# A nanobody against a cyclophilin-like domain

We began with a nanobody whose three binding loops sat against the strands and loops of a cyclophilin-like domain-containing protein.

Target sequence: MRIRLTIDGHKADGTLNDSPAGRDLAGLLPLTLALEDFHGTERIGYPPRKLTTDGAPQPSAAKARDLAYYAPWGNLAVFYQDGPAPSADLLILGHLDAPVEQLARAERITVEPAS

Starting nanobody: EVQLVESGGGLVQPGGSLRLSCAASGFTLSSNWMSWVRQAPGKGLEWIGVISKLGRTHYNPSLKSLVTISRDNSKNTLYLQMNSLRAEDTATYYCARVDSSSRSPYDLEYDIWGQGTTVTVSS

In silico complex, binder last:
Amino acid sequence: MRIRLTIDGHKADGTLNDSPAGRDLAGLLPLTLALEDFHGTERIGYPPRKLTTDGAPQPSAAKARDLAYYAPWGNLAVFYQDGPAPSADLLILGHLDAPVEQLARAERITVEPAS
Amino acid sequence: EVQLVESGGGLVQPGGSLRLSCAASGFTLSSNWMSWVRQAPGKGLEWIGVISKLGRTHYNPSLKSLVTISRDNSKNTLYLQMNSLRAEDTATYYCARVDSSSRSPYDLEYDIWGQGTTVTVSS
Repeated sequence: MRIRLTIDGHKADGTLNDSPAGRDLAGLLPLTLALEDFHGTERIGYPPRKLTTDGAPQPSAAKARDLAYYAPWGNLAVFYQDGPAPSADLLILGHLDAPVEQLARAERITVEPAS
Repeated sequence: EVQLVESGGGLVQPGGSLRLSCAASGFTLSSNWMSWVRQAPGKGLEWIGVISKLGRTHYNPSLKSLVTISRDNSKNTLYLQMNSLRAEDTATYYCARVDSSSRSPYDLEYDIWGQGTTVTVSS
């Protein structure tokens, strides 16, 4: 599924994968999140509810520009550097086609279907 | 000089409550992710929970119903409220600053530790 991002007023593209959690997030769009930085790796925001973890695919390592969901905390993570090793608790949901420098400083994002 | 000083430990009866304090100096508490960690006698370190720069808290699932982390930015002080204490909660309790080089919020590393404050739960 193609998505449109507005990152502090600037537009970018991305995709959500077809995982159950990715489709669950798609059902919440449009979604605006305030983001909090974690130590040069990711920015973290909280959707209005937890996403499903049912039927999650095999874990994969988070990479720069990945959108992920950390189930135990219920947060979305926007990676601007490569993240942790694969974990069943960290679900990769998609990929963001924005420069990592823009993602690193993003204070607010809006995510919506690209139509 | 950067320093963390825990206080408020002591002897408490089973079922009791206690609030620990962690005073920070030499840096701004709210500019850092901060954790509480404990060590029971003869045991390894056990993570209690973390507070983000913006005040979001996350806890060890086995302790979530028993503990609350809070912060008073005007006093540059971190708190740990503990309730319904049991003998197994006897430990030295530390506050720690999350290292700025940590690469994962899900596996935290620490660069500054307090000296710890001891809590003894005994009848």

Nothing here was measured: the structures were modeled, and each verdict on binding was predicted from the modeled interface. Numbering is sequential along each chain, with no antibody scheme.

The binder's Trp33, in CDR1, rested on target Phe38, His39, Ile44 and Trp73. CDR2 lay along target Glu36, Tyr46 and Trp73, while CDR3 reached from target Phe38 toward Tyr70 and Pro84. All mutations were made in the binder, each variant starting from the best design so far, the parent sequence.

## Threonine in place of Val98, phenylalanine in place of Ser102

Both original residues touched target Phe38, and Val98 also met target His39. The variant was computed to be unfavorable. No reliable pose emerged, but added polarity or bulk may have disturbed that aromatic patch.

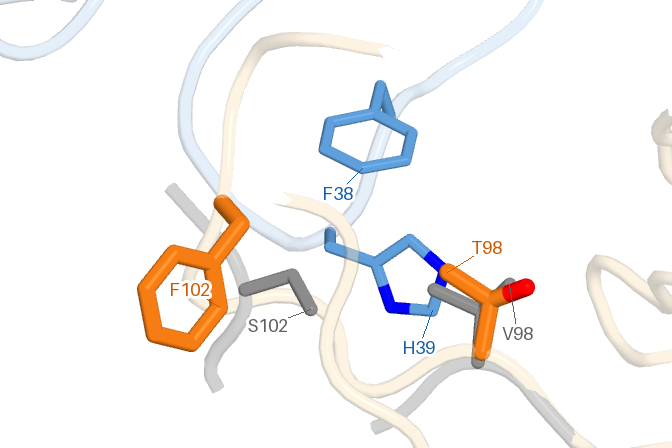
Thr98 and Phe102 are overlaid on the parent pose near target Phe38 and His39, with old side chains gray, new ones orange and target residues blue. Only one of the repeated predictions is pictured each time, with dashes for its possible hydrogen bonds; the discussion ignores those that don't recur across predictions.

## Threonine in place of Ser52, proline in place of Ser104

Ser52 hydrogen-bonded to target Glu36, and Ser104 leaned on target Pro84. These mutations were predicted to diminish binding sharply. Placement was uncertain, though threonine's branching or proline's rigidity could have strained the loops.

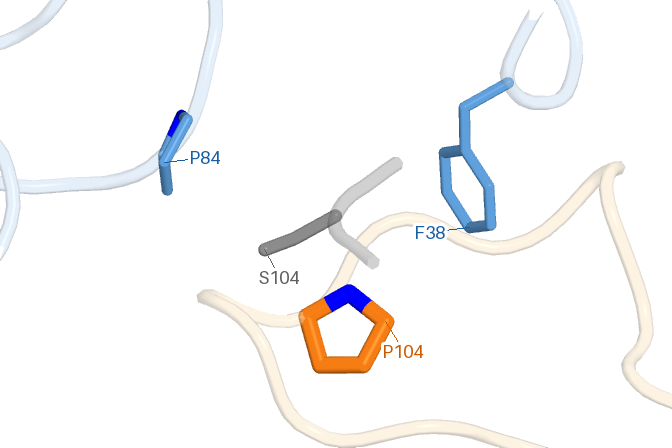
Pro104 is overlaid on the parent pose near target Phe38 and Pro84.

## Phenylalanine in place of His58, asparagine in place of Ser100

His58 lay against target Tyr46 and Trp73, hydrogen-bonding to the tyrosine, while Ser100 grazed target His39. The pair was predicted to be strongly deleterious. There was no dependable pose, but phenylalanine's inability to keep that hydrogen bond may have mattered.

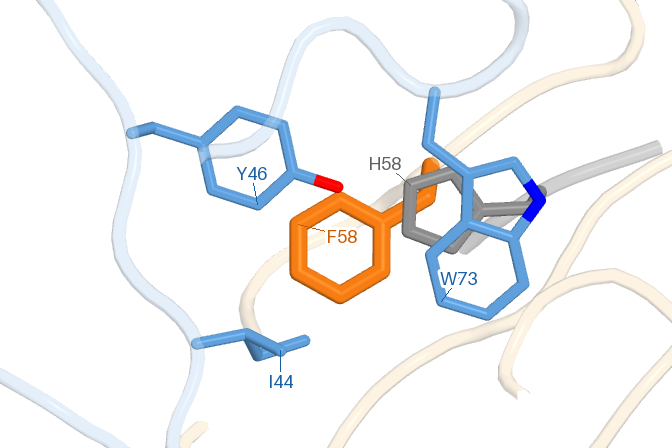
Phe58 appears with target Ile44, Tyr46 and Trp73.

## Leucine in place of Ser52, asparagine in place of Ser100, tyrosine in place of Pro105

Ser52 bonded to target Glu36, Ser100 skimmed target His39, and Pro105 sat against target Phe38, Glu42 and Trp73. This variant was predicted to boost binding and became the parent sequence.

The pose shifted. Leu52 met target Glu36, Tyr46 and Trp73, while Trp33 gained a hydrogen bond to that glutamate. Tyr105 contacted target Phe38, Tyr70 and Trp73 and hydrogen-bonded to target Glu42 and Asn75; Asn100 remained marginal. Better coverage of the aromatic surface probably helped, though no mutation was isolated.

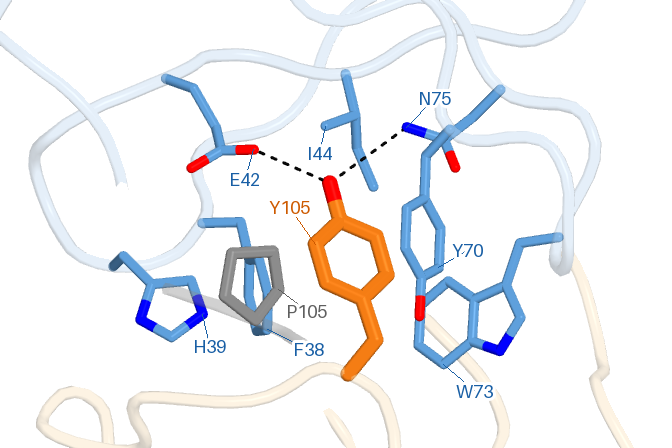
Tyr105 appears with target Phe38, Glu42, Tyr70, Trp73 and Asn75.

## Glutamine in place of Ser104, phenylalanine in place of Tyr106

Ser104 now only brushed target Phe38 and His39, and Tyr106 scarcely reached target Tyr70. The mutations were computed to be highly favorable, and both entered the parent sequence.

Phe106 settled against target Tyr70, Pro84 and Ser87. Target His39 gained hydrogen bonds with the backbones of Gln104 and Asn100, plus packing from Arg103. Meanwhile, Tyr105 left target Phe38, Glu42 and Tyr70 and lay by target Thr41 and Pro84. Shedding the hydroxyl at position 106 may have eased ring packing as CDR3 reorganized, but either mutation could have been responsible.

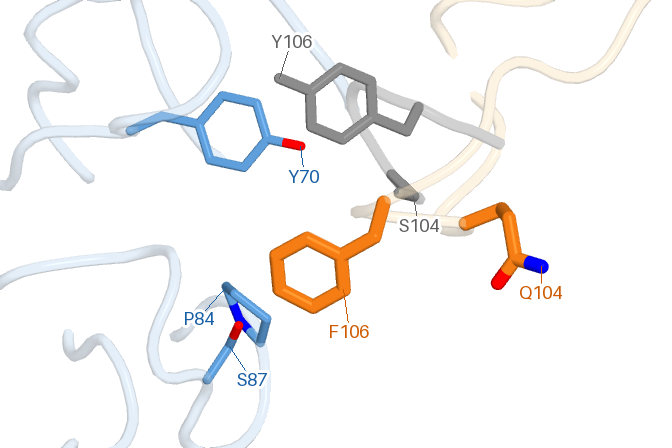
Phe106 and Gln104 appear with target Tyr70, Pro84 and Ser87, the old binder overlaid on the new pose.

## Methionine in place of Arg56, tyrosine in place of Gln104

Arg56 rested on target Tyr46, and Gln104's backbone bonded to target His39. This combination was predicted to diminish binding greatly. Met56 kept its contact, but Tyr104 moved to target Pro84, and Asn100 and Arg103 lost bonds to target His39. The bulky ring perhaps pulled CDR3 out of register.

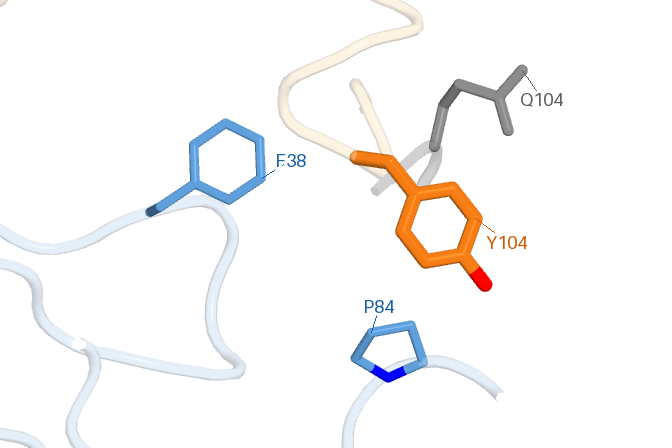
Tyr104 appears with target Phe38 and Pro84.

## Phenylalanine in place of Arg56, isoleucine in place of His58, valine in place of Tyr105

Arg56 and His58 both contacted target Tyr46, while Tyr105 spanned target His39, Thr41, Gly83 and Pro84. The result was computed to be very unfavorable. No trustworthy pose resulted; these nonpolar replacements presumably sacrificed hydrogen bonds to target Tyr46 and Thr41.

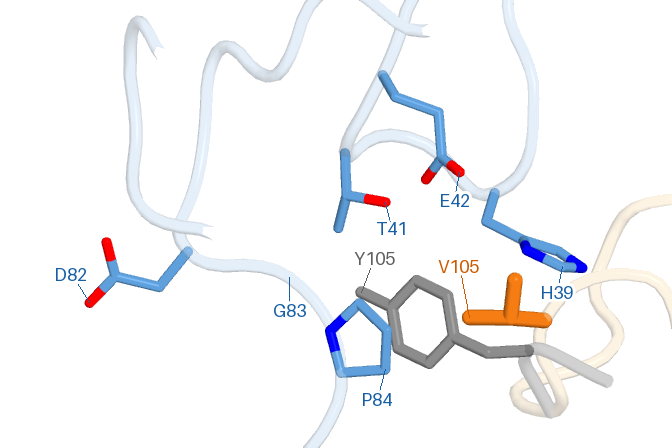
Val105 appears with target His39, Thr41, Gly83 and Pro84.

## Aspartate in place of Leu54, serine in place of Arg56, arginine in place of Tyr105

Leu54 covered target Ala34 and Glu36, Arg56 met target Tyr46, and Tyr105 bonded to target Thr41. Together, the mutations were predicted to be severely deleterious. The geometry was unresolved, although repulsion between Asp54 and target Glu36 was one plausible cost.

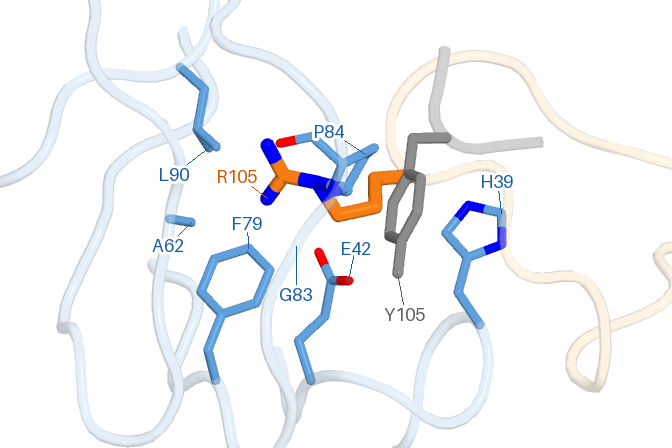
Arg105 appears with target His39, Glu42, Phe79 and Pro84.

## Glutamate in place of Lys53, valine in place of Leu54

Both original residues held target Glu36 through their backbones, and Leu54 also touched target Ala34. Replacing them was predicted to diminish binding steeply. With no credible pose, we could only suspect charge repulsion near Glu36 or valine's shorter reach.

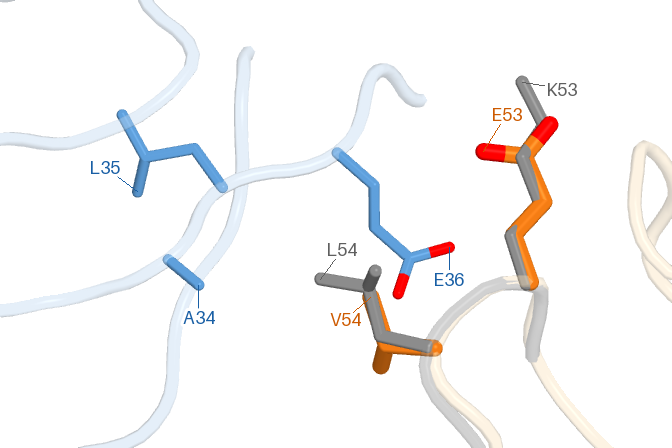
Glu53 and Val54 are overlaid on the parent pose near target Ala34, Leu35 and Glu36.

## Valine in place of Trp33, asparagine in place of Lys53, lysine in place of His58

Trp33 covered target Phe38, Ile44 and Trp73, Lys53's backbone held target Glu36, and His58 bonded to target Tyr46. The variant was computed to be highly unfavorable. It could not be placed reliably, and losing both aromatic rings may have hollowed out the interface.

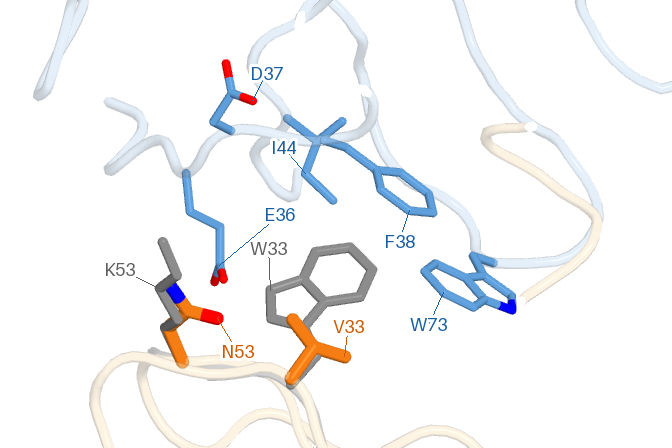
Val33 and Asn53 are overlaid on the parent pose near target Glu36, Phe38, Ile44 and Trp73.

## Arginine in place of Leu52, tyrosine in place of Arg103

Leu52 nestled against target Tyr46 and Trp73, while Arg103 touched target Thr41 and bonded to target His39's backbone. This pair was predicted to be strongly deleterious. Its contacts remained uncertain; burying a charge among aromatic rings or losing Arg103's bond could have contributed.

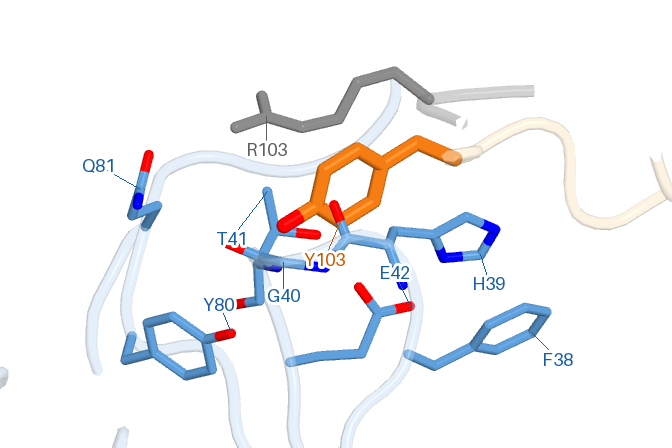
Tyr103 is overlaid on the parent pose near target His39, Gly40 and Thr41.

## Methionine in place of Trp33, tyrosine in place of Leu52, serine in place of Arg56

Trp33 and Leu52 shared target Trp73, and Arg56 lay on target Tyr46. The mutations were predicted to diminish binding drastically. No convincing pose emerged, perhaps because the new shapes fitted this aromatic surface poorly.

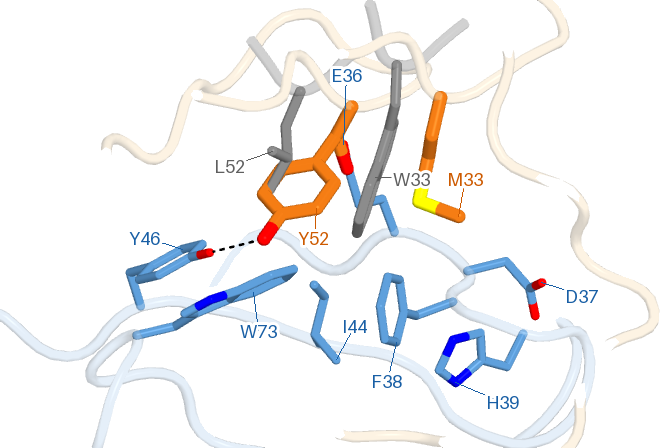
Met33 and Tyr52 appear with target Phe38, Ile44, Tyr46 and Trp73.

## Isoleucine in place of Leu29, serine in place of Asn100

Leu29 had no consistent target contact, whereas Asn100 bonded to the backbones of target Asp37 and His39. This variant was computed to be very unfavorable. Ile29 stayed off the interface, Ser100 merely grazed target His39 and Gly40, and Arg103 and Tyr105 lost their bonds to target His39 and Thr41, respectively. Asparagine may have braced this CDR3 arrangement, although an internal effect of Ile29 remained possible.

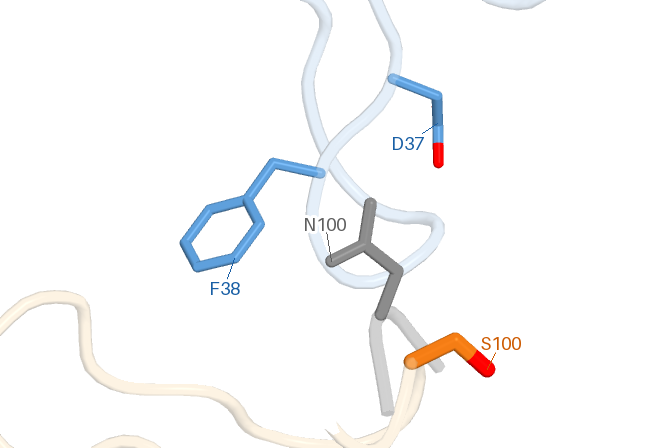
Ser100 appears with target Asp37 and Phe38.

## Tyrosine in place of Trp33, phenylalanine in place of Leu108

Both original residues touched target Phe38, with Trp33 extending to target Ile44 and Trp73. The exchange was predicted to be severely deleterious. Tyr33 bonded to target Glu36 and Asp37 but lost target Ile44 and Trp73, while Phe108 reached that tryptophan. CDR3 also lost bonds to target His39, suggesting that the new contacts were poor compensation.

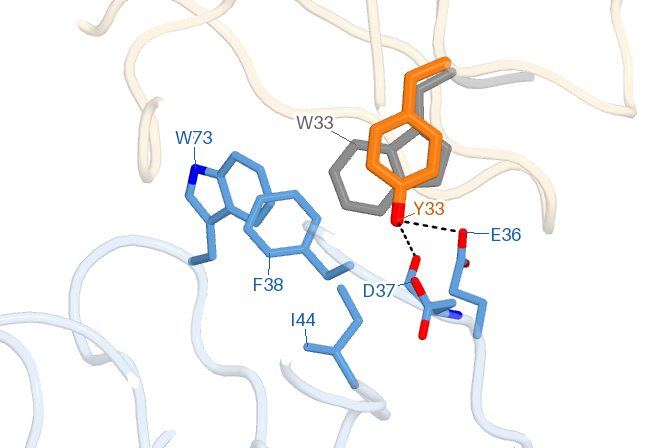
Tyr33 appears with target Glu36, Asp37, Phe38, Ile44 and Trp73.

## Phenylalanine in place of Leu52, threonine in place of Ser102

Leu52 contacted target Tyr46 and Trp73; Ser102 hardly reached target His39. These mutations were predicted to diminish binding sharply. The pose was indeterminate, but a rigid ring may have crowded the space that leucine filled.

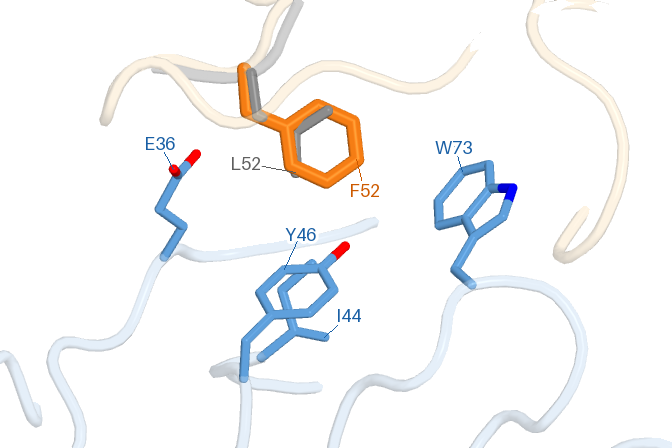
Phe52 appears with target Glu36, Ile44, Tyr46 and Trp73.

## Glycine in place of Leu52, histidine in place of Ser102

Again, Leu52 started against target Tyr46 and Trp73, with Ser102 at the edge of target His39. The variant was computed to be highly unfavorable. Gly52 only brushed target Glu36, His102 found no lasting partner, and Leu54 lost its backbone bond to that glutamate. Removing leucine probably left a gap that loosened CDR2.

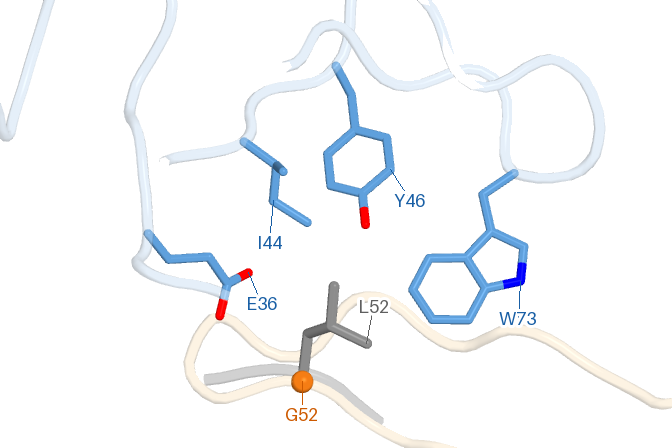
Gly52 appears with target Glu36, Ile44, Tyr46 and Trp73.

## Phenylalanine in place of Trp33, asparagine in place of Arg56, glutamate in place of Phe106

Trp33 bridged target Glu36, Phe38, Ile44 and Trp73, Arg56 met target Tyr46, and Phe106 covered target Tyr70, Pro84 and Ser87. The combination was predicted to be strongly deleterious. Phe33 retained only target Phe38, Asn56 kept its partner, and Glu106 hydrogen-bonded to target Tyr70 but approached target Asp89. Lost packing and charge repulsion were the likely costs.

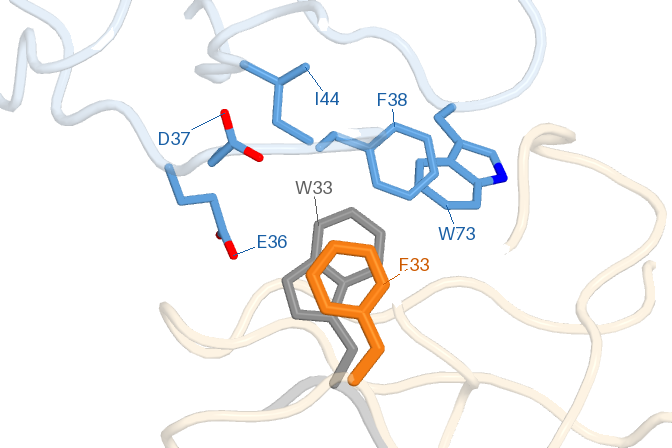
Phe33 appears with target Glu36, Phe38, Ile44 and Trp73.

## What this target wanted

The best design carried leucine in place of Ser52, asparagine in place of Ser100, glutamine in place of Ser104, tyrosine in place of Pro105 and phenylalanine in place of Tyr106. Its interface was modeled with confidence, and it was predicted to bind far better than the start.

Final nanobody: EVQLVESGGGLVQPGGSLRLSCAASGFTLSSNWMSWVRQAPGKGLEWIGVILKLGRTHYNPSLKSLVTISRDNSKNTLYLQMNSLRAEDTATYYCARVDNSSRQYFDLEYDIWGQGTTVTVSS

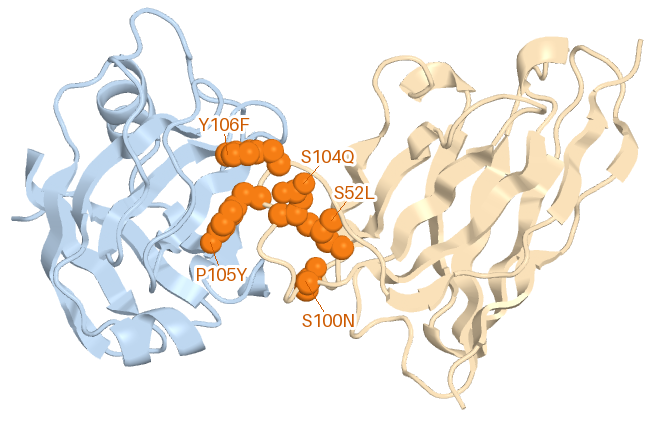
The final complex shows the target in pale blue, the binder in pale orange and the mutated side chains as orange spheres.

Because mutations always came in groups, preferences at single positions remained inferences. The predictions favored covering target Phe38, Ile44, Tyr46 and Trp73 with a broad tryptophan at binder position 33 and a medium-sized aliphatic leucine at 52, supported by Val50, Arg56, Leu108 and a hydrogen-bonding histidine at 58. Target Glu36 was held by Trp33 and the backbones of Lys53 and Leu54.

In CDR3, they favored polar Asn100, Arg103 and Gln104 gathered around target His39, a tyrosine at 105 bonding to target Thr41, and a nonpolar ring at 106 against target Tyr70 and Pro84. They argued against smaller residues at 33, glycine, arginine or aromatics at 52, acidic side chains near target Glu36 or Asp89, and mutations that loosened the hydrogen bonds around target His39.